Biochemist: The target is 7,8-dihydroneopterin aldolase from an Alphaproteobacteria bacterium: MAKSLPQTGRGQVLPTRSSRKIVVRNLVLPARVGVYRHEQSTPQQVRINLELAIKNPQGPLDDEINNVVSYEDTVLSVKEVLEQGHINLVETLAEMIVDLCFVDERVEGVRVGIEKLHAIPEAESVGVEIERFRSEH

The starting binder is a nanobody: QVQLQESGGGLVQPGGSLRLSCAASGSISSIYVLGWYRQPPGKQREWVATIISNGPARYADSVKGRFAISRDNAKNTVYLQMNDLKPEDTAVYYCNANEGGDVSWGQGTQVTVSS

Folding the sequences together gives this model.
């Protein structure tokens, strides 16, 4: 009988079901977004919701910020995207944020929602939501 | 998916400078996030710099103040200007494009900083 079982590099020993998310909820910021002329002259309030699905860490965190994905850096990155100048479509803004979040290789998935808060008077908000996961090779 | 090819690596003395180029097979104007990574000998690949579509850039702490990333959309090229090079900067340097989690990598260019 085998005293040890062969292991692949794929974690075929029973994995612990565990997941981590970085969450940014209801971030309200001014954004230059929209195709209409009145939207191009004044920033409008948008509400951003963001969830980053994170790979489980390979080693101990050691209470060290460099070993975790930072929600503060994520919020700063979103703010920098909004400061680039006018963007015509909220869909484009969402795609930019998704792409930026995937820079950290530990991010396995991104869900982003962006809502204009005042674009349609009868609605509390209108917008888009995108969820993406990394492609495998 | 865009094809990427790095160039400009080589052997340089400590304190020297190099400029790396990354040529894309097609337009990069609609690619919002471009970056540089490096793999030092015997280590895992590590992030170096990222540039967003209209120019905001971020850098790893180890290179901040010494390296500058830029993009020229008309030439479909991303650059990494590396100044004040140190032996620790020795690595294979890769550019990449991140399109919604679909990552395109170049083949890499070797940078060696040695006396």
């Amino acid at each position: 009988m085998a005293k040890s079982l062969p292991q692949t590099g794929r974690g075929q020993v029973l994995p612990t079901r565990s997941s981590r998310k970085i969450v940014v909820r209801n971030l309200v910021l001014p954004a230059r977004v929209g195709v209409y002329r009145h939207e191009q002259s004044t920033p409008q309030q948008v509400r951003i919701n963001l969830e980053l699905a994170i790979k489980n860490p390979q080693g101990p965190l050691d209470d060290e910020i460099n070993n975790v994905v930072s929600y503060e850096d994520t919020v700063l990155s979103v703010k920098e995207v909004l400061e680039q100048g006018h963007i015509n479509l909220v869909e484009t803004l969402a795609e930019m944020i998704v792409d930026l979040c995937f820079v950290d290789e530990r991010v396995e998935g991104v869900r982003v929602g962006i809502e204009k808060l005042h674009a349609i008077p009868e609605a509390e908000s209108v917008g888009v939501e995108i969820e993406r996961f990394r492609s495998e090779h | 998916q865009v094809q990427l090819q790095e160039s400009g690596g080589g052997l340089v003395q400590p304190g020297g400078s190099l400029r790396l180029s990354c040529a894309a097979s097609g337009s990069i104007s609609s690619i919002y996030v471009l970056g540089w990574y490096r793999q030092p000998p015997g280590k895992q690949r590590e992030w170096v710099a990222t540039i967003i579509s209209n120019g905001p850039a971020r850098y790893a702490d180890s290179v901040k103040g010494r390296f500058a990333i830029s993009r020229d959309n008309a030439k479909n090229t991303v650059y990494l200007q590396m100044n004040d090079l140190k032996p620790e900067d020795t690595a294979v340097y890769y550019c990449n494009a991140n399109e919604g989690g679909d990552v395109s990598w170049g083949q890499g260019t070797q940078v060696t900083v040695s006396s």

Where do they meet?

Structural biologist: Every structure and outcome here is computed, not measured. Numbering runs sequentially along each chain. The site centres on two helical stretches of the target, S77 to Q84 and T92 to V103, plus its C-terminal strand. It mixes nonpolar M96, L100, F102 and V103 with acidic E80 and D99. All three of the binder's CDR loops touch the target, as does framework Y37.

Biochemist: What does the binder swap R58V do to predicted affinity?

Structural biologist: Predicted affinity falls sharply. R58, in CDR2, hydrogen-bonds to target S77. Valine's short side chain cannot make that bond, which may explain the loss, though the variant has no reliable pose. The starting design remains the incumbent, our best so far.

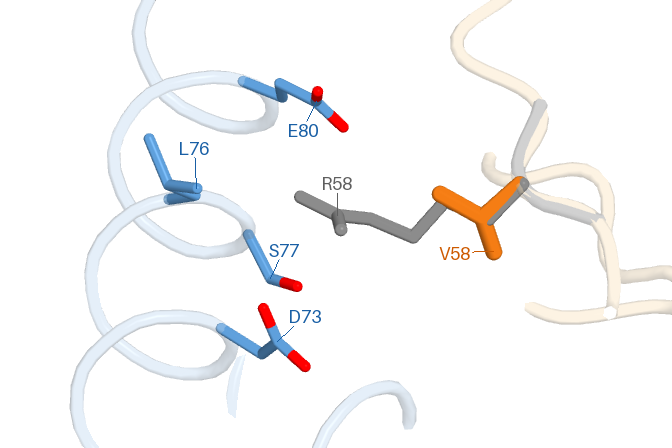
R58V overlaid on the earlier pose, with the old side chain gray, the new one orange, and target D73, L76, S77 and E80 blue. Dashes in these pictures mark polar contacts in a single prediction; only those that persist from model to model count as bonds in the text.

Biochemist: Should I expect N54R/G100S to boost binding?

Structural biologist: No, expect a decline. Binder N54 in CDR2 and G100 in CDR3 make backbone hydrogen bonds to target Q84 and D99, respectively. Larger side chains might disturb those loops, but the new placement is uncertain and neither swap can be blamed alone.

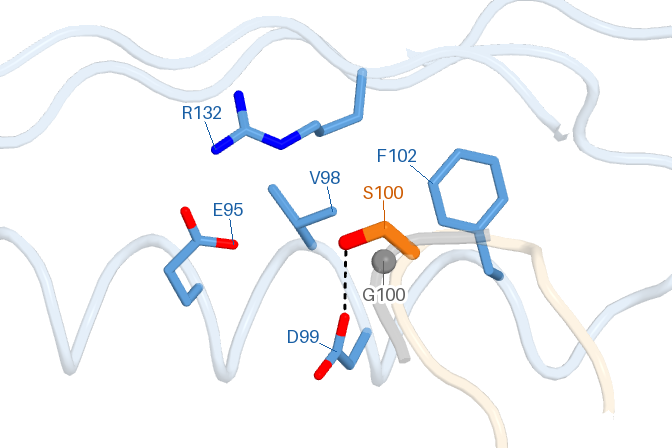
G100S beside target E95, D99, F102 and R132.

Biochemist: Does R58E/G100E undermine what the incumbent does well?

Structural biologist: Yes, predicted binding weakens. The binder residues bonding to target S77 and D99 both become acidic, near target E80 and D99. Charge repulsion is plausible, with no dependable pose to confirm it.

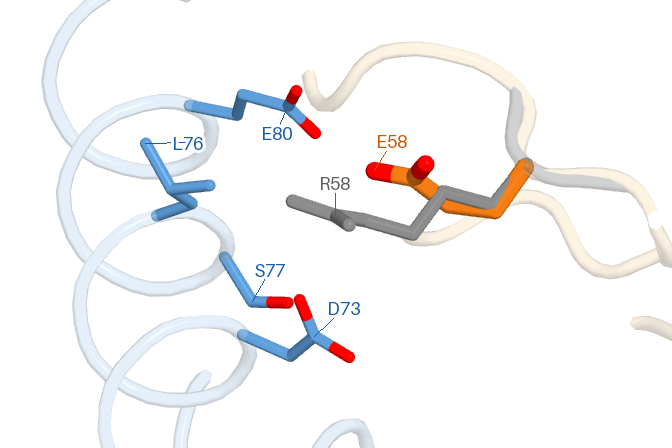
R58E overlaid on the earlier pose, near target S77 and E80.

Biochemist: Is the Y32E design expected to bind worse than the incumbent?

Structural biologist: Yes, it is predicted to be far worse. Y32, in CDR1, rests against target T92, E95 and M96. Glutamate removes the ring's broad packing surface and could repel E95, although its actual contacts are unresolved.

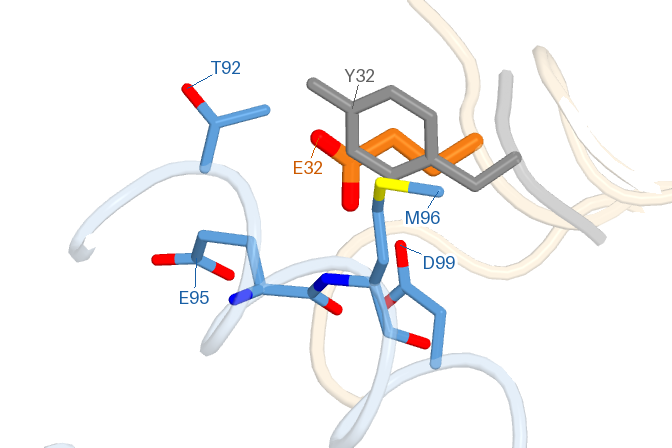
Y32E beside target T92, E95, M96 and D99.

Biochemist: Is the target predicted to be bound less tightly after R58H?

Structural biologist: Yes, less tightly by prediction. Histidine can hydrogen-bond, but it is shorter than arginine and mostly neutral, so it may fall short of target S77. The variant cannot be placed with confidence.

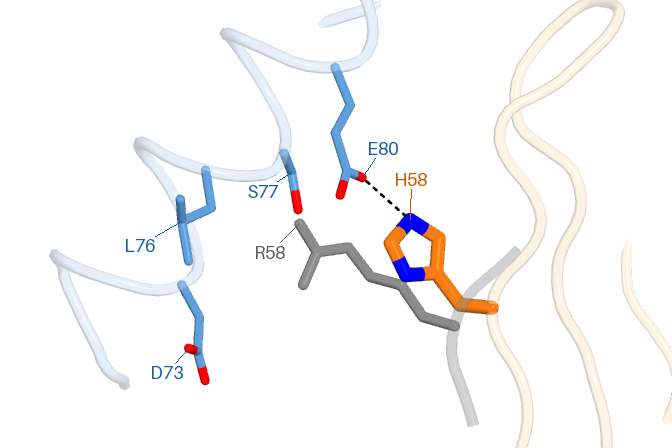
R58H near target D73, L76, S77 and E80.

Biochemist: Is weaker binding predicted for I52P/G100N?

Structural biologist: Yes, much weaker binding is predicted. I52, in CDR2, leans on target L100, while binder G100 bonds to target D99. Adding proline and removing glycine both restrict the backbone, so either loop could be distorted. No clear pose emerges to tell which.

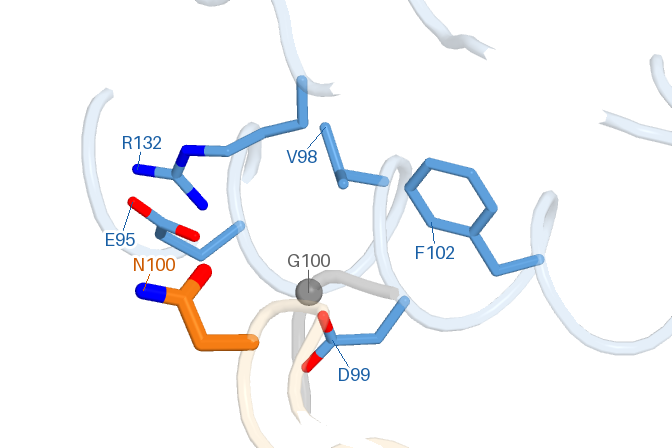
G100N overlaid on the earlier pose, near target D99 and F102.

Biochemist: How does R58Q/G100F affect modelled affinity?

Structural biologist: Computed affinity decreases. Glutamine shortens and neutralizes the side chain that reaches target S77, and phenylalanine may crowd the backbone bond to target D99. Without a trustworthy structure, both explanations are tentative.

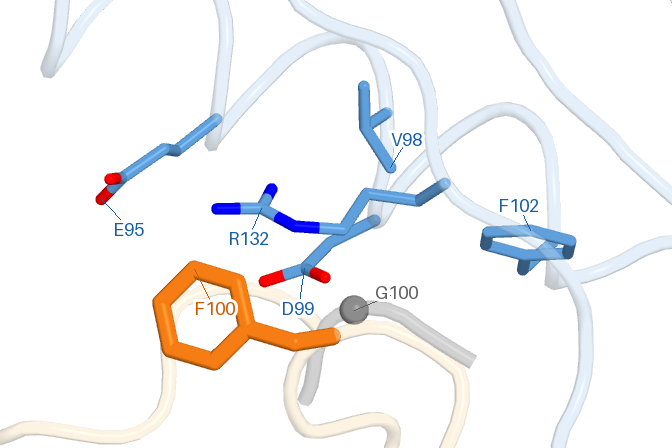
G100F beside target E95, V98, D99 and F102.

Biochemist: Is P56I/R58Y expected to improve binding?

Structural biologist: No, a decline is expected, so the starting design stays. In CDR2, P56 touches target Q84 and R58 bonds to target S77. The swaps might alter both loop shape and polar reach, but their contacts remain undetermined.

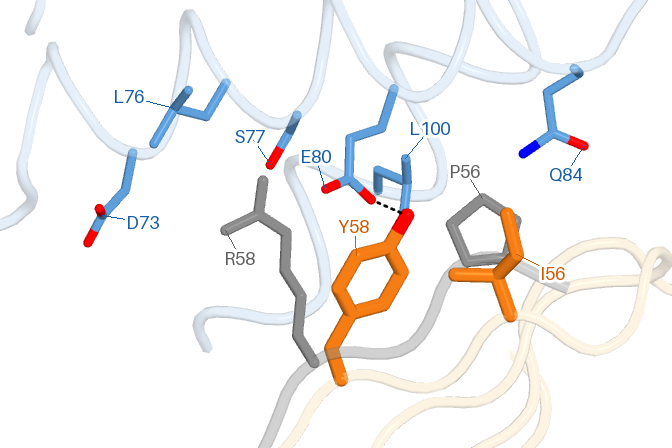
P56I/R58Y with target S77, E80, Q84 and L100.

Biochemist: Does Y32F/E99H undermine the incumbent's strengths?

Structural biologist: No, it builds on them with a large predicted gain and becomes the incumbent. Binder Y32 touches target T92, E95 and M96, whereas F32 meets V81, Q84, M96 and L100, a greasier patch that plausibly suits a ring without a hydroxyl. Binder residue 99 only grazes target D99 before and after, though losing its negative charge could ease repulsion. Neither swap earns sole credit. The framework also gains contacts: Y37 with target E105, W47 with target V103, and a hydrogen bond from Q44 to target Q58.

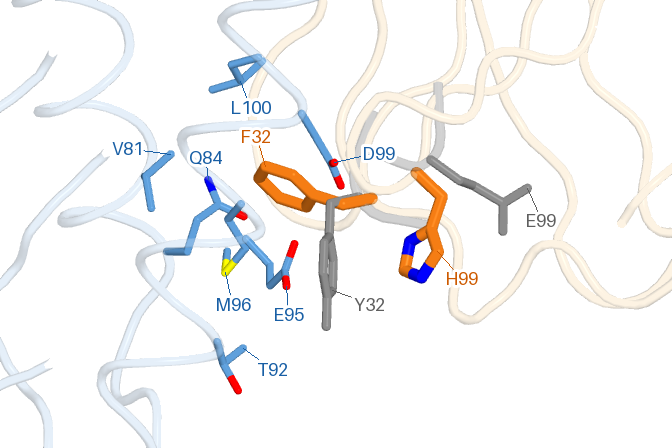
Y32F/E99H with target V81, Q84, M96, D99 and L100.

Biochemist: In deciding what to keep, should we expect V33I to bind worse than this incumbent?

Structural biologist: Yes, far worse in the predictions. V33, in CDR1, sits against target D99 and L100. Isoleucine adds only one carbon, which suggests a snug fit with little spare room, though there is no settled pose to show a clash.

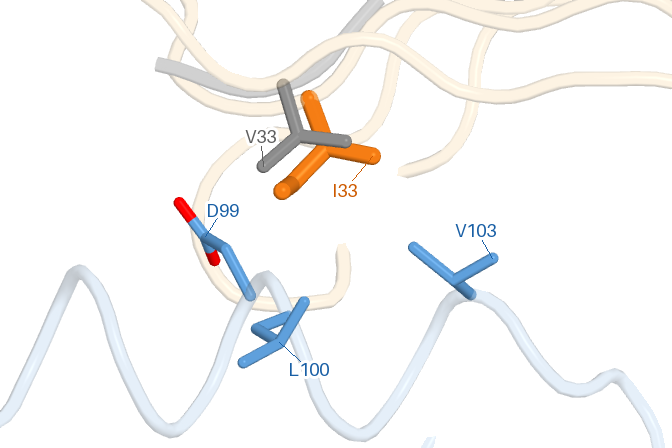
V33I beside target D99, L100 and V103.

Biochemist: Will R58E on its own loosen the predicted grip?

Structural biologist: Yes, modelled binding is much looser. In this incumbent, R58 hydrogen-bonds to target S77 and lies against target E80, forming a salt bridge. The variant's position is uncertain, but reversing the charge probably turns attraction into repulsion.

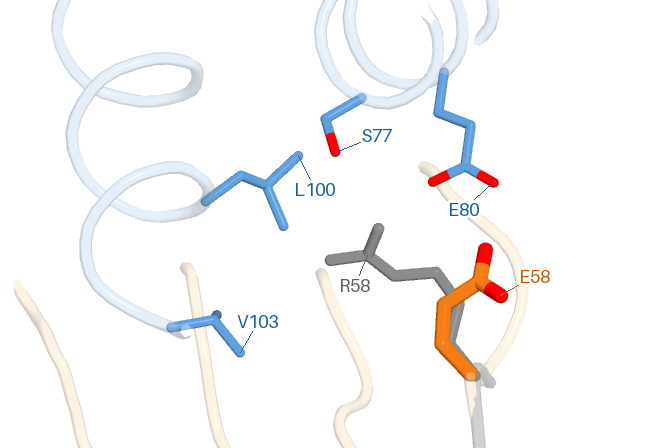
R58E overlaid on the earlier pose, near target S77, E80, L100 and V103.

Biochemist: Would I52L/P56G be expected to bind less well?

Structural biologist: No, better binding is predicted, and both swaps carry forward. Binder I52 contacts target Q84 and L100, while L52 lies against target E80. Neither proline nor glycine at binder position 56 keeps a steady contact. Binder N54 gains packing and a hydrogen bond with target Q84, although binder F32 loses target L100. Different branching and a freer backbone may let CDR2 resettle, but the two effects cannot be separated.

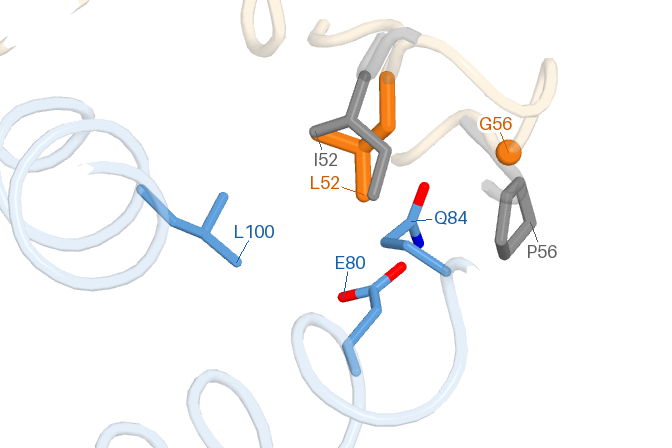
I52L/P56G beside target E80, Q84 and L100.

Biochemist: What is the effect of F32L/G100S on computed affinity?

Structural biologist: Predicted affinity drops steeply, so the incumbent stands. Binder L32 keeps target Q84 and M96 but loses the ring's contact with V81. Binder S100 retains glycine's backbone bond to target D99. Reduced packing is the visible suspect, yet serine may carry a cost these contacts do not reveal.

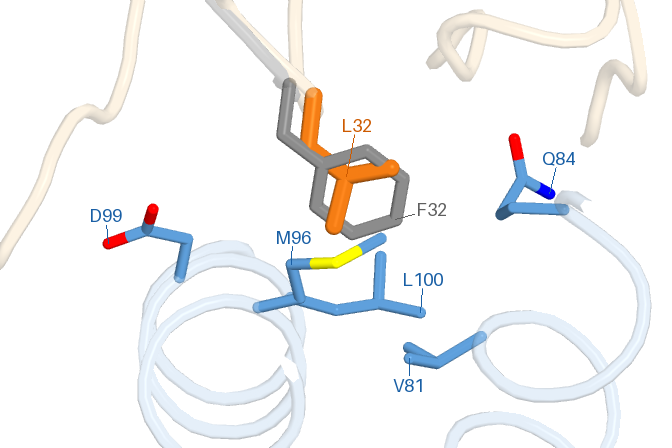
F32L beside target V81, Q84 and M96.

Biochemist: Should I expect a boost from N98I?

Structural biologist: Yes, a boost is predicted, making this the incumbent. N98, in CDR3, hydrogen-bonds to the backbone of target D99 and touches F102. Isoleucine gives up that bond and nestles against target D99, F102 and V103, so nonpolar coverage seems worth more here. Farther along, the binder's own V103 gains contact with target R134, and binder W105 forms a backbone-to-backbone hydrogen bond with target H137.

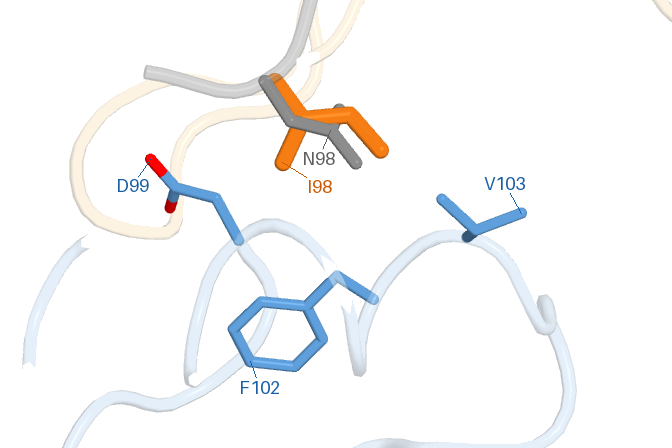
N98I beside target D99, F102 and V103.

Biochemist: Does F32Y/I98N undermine that design?

Structural biologist: Yes, computed binding weakens. Binder Y32 touches the same target residues as F32: V81, Q84 and M96. Binder N98, however, keeps only target F102, and backbone bonds disappear from binder G101 to target D99 and from binder W105 to target H137. Given the N98I result, position 98 probably contributes, while the hydroxyl's effect stays unclear.

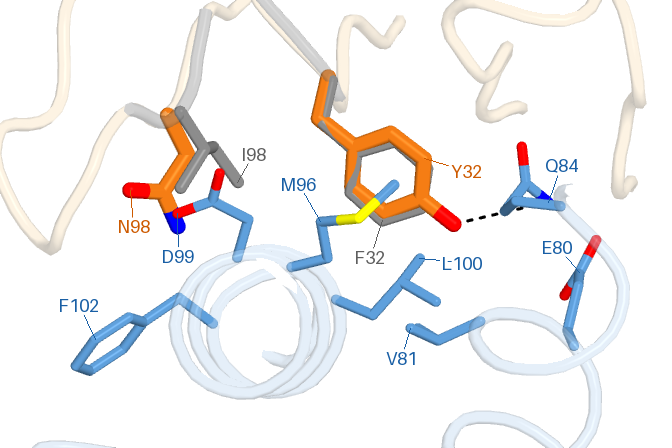
F32Y/I98N with target V81, Q84, M96, D99 and F102.

Biochemist: Which design is best overall?

Structural biologist: The one carrying Y32F/I52L/P56G/N98I/E99H, with a confidently modelled interface and far better predicted binding than the start: QVQLQESGGGLVQPGGSLRLSCAASGSISSIFVLGWYRQPPGKQREWVATILSNGGARYADSVKGRFAISRDNAKNTVYLQMNDLKPEDTAVYYCNAIHGGDVSWGQGTQVTVSS

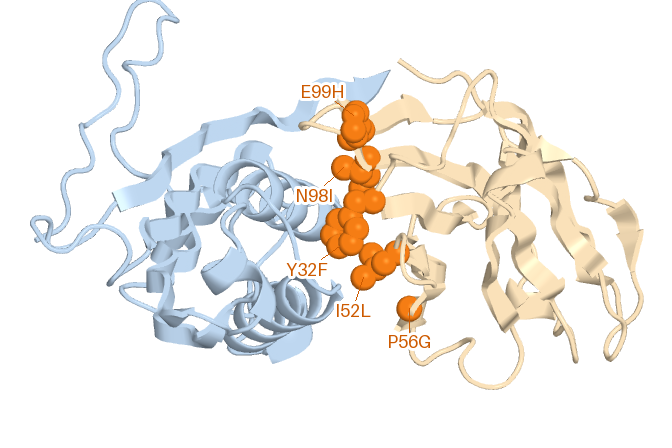
The final complex, with the target pale blue, the binder pale orange, and side chains that differ from the start as orange spheres.

Biochemist: So what does this target want from a binder?

Structural biologist: The predictions favor nonpolar packing on its helices: phenylalanine at binder position 32 against target V81, Q84 and M96, a compact valine at 33 against target D99 and L100, and isoleucine at 98 against target F102 and V103. Binder L52 and G56 are favored as a pair, and H99 is supported only alongside F32.

Polar contacts surround that core. Binder R58 holds target S77 and E80, binder N54 bonds to target Q84, framework R45 pairs with target E105, and the binder backbone at 101, 103 and 105 bonds to the target's terminal strand.

The predictions argue against glutamate at binder position 32, extra bulk at 33, and replacing R58. Glycine is also the safer choice at 100: every design that changes it fares worse, though always with a second swap. Proline at 52 and leucine at 32 are suspect, with the same caveat.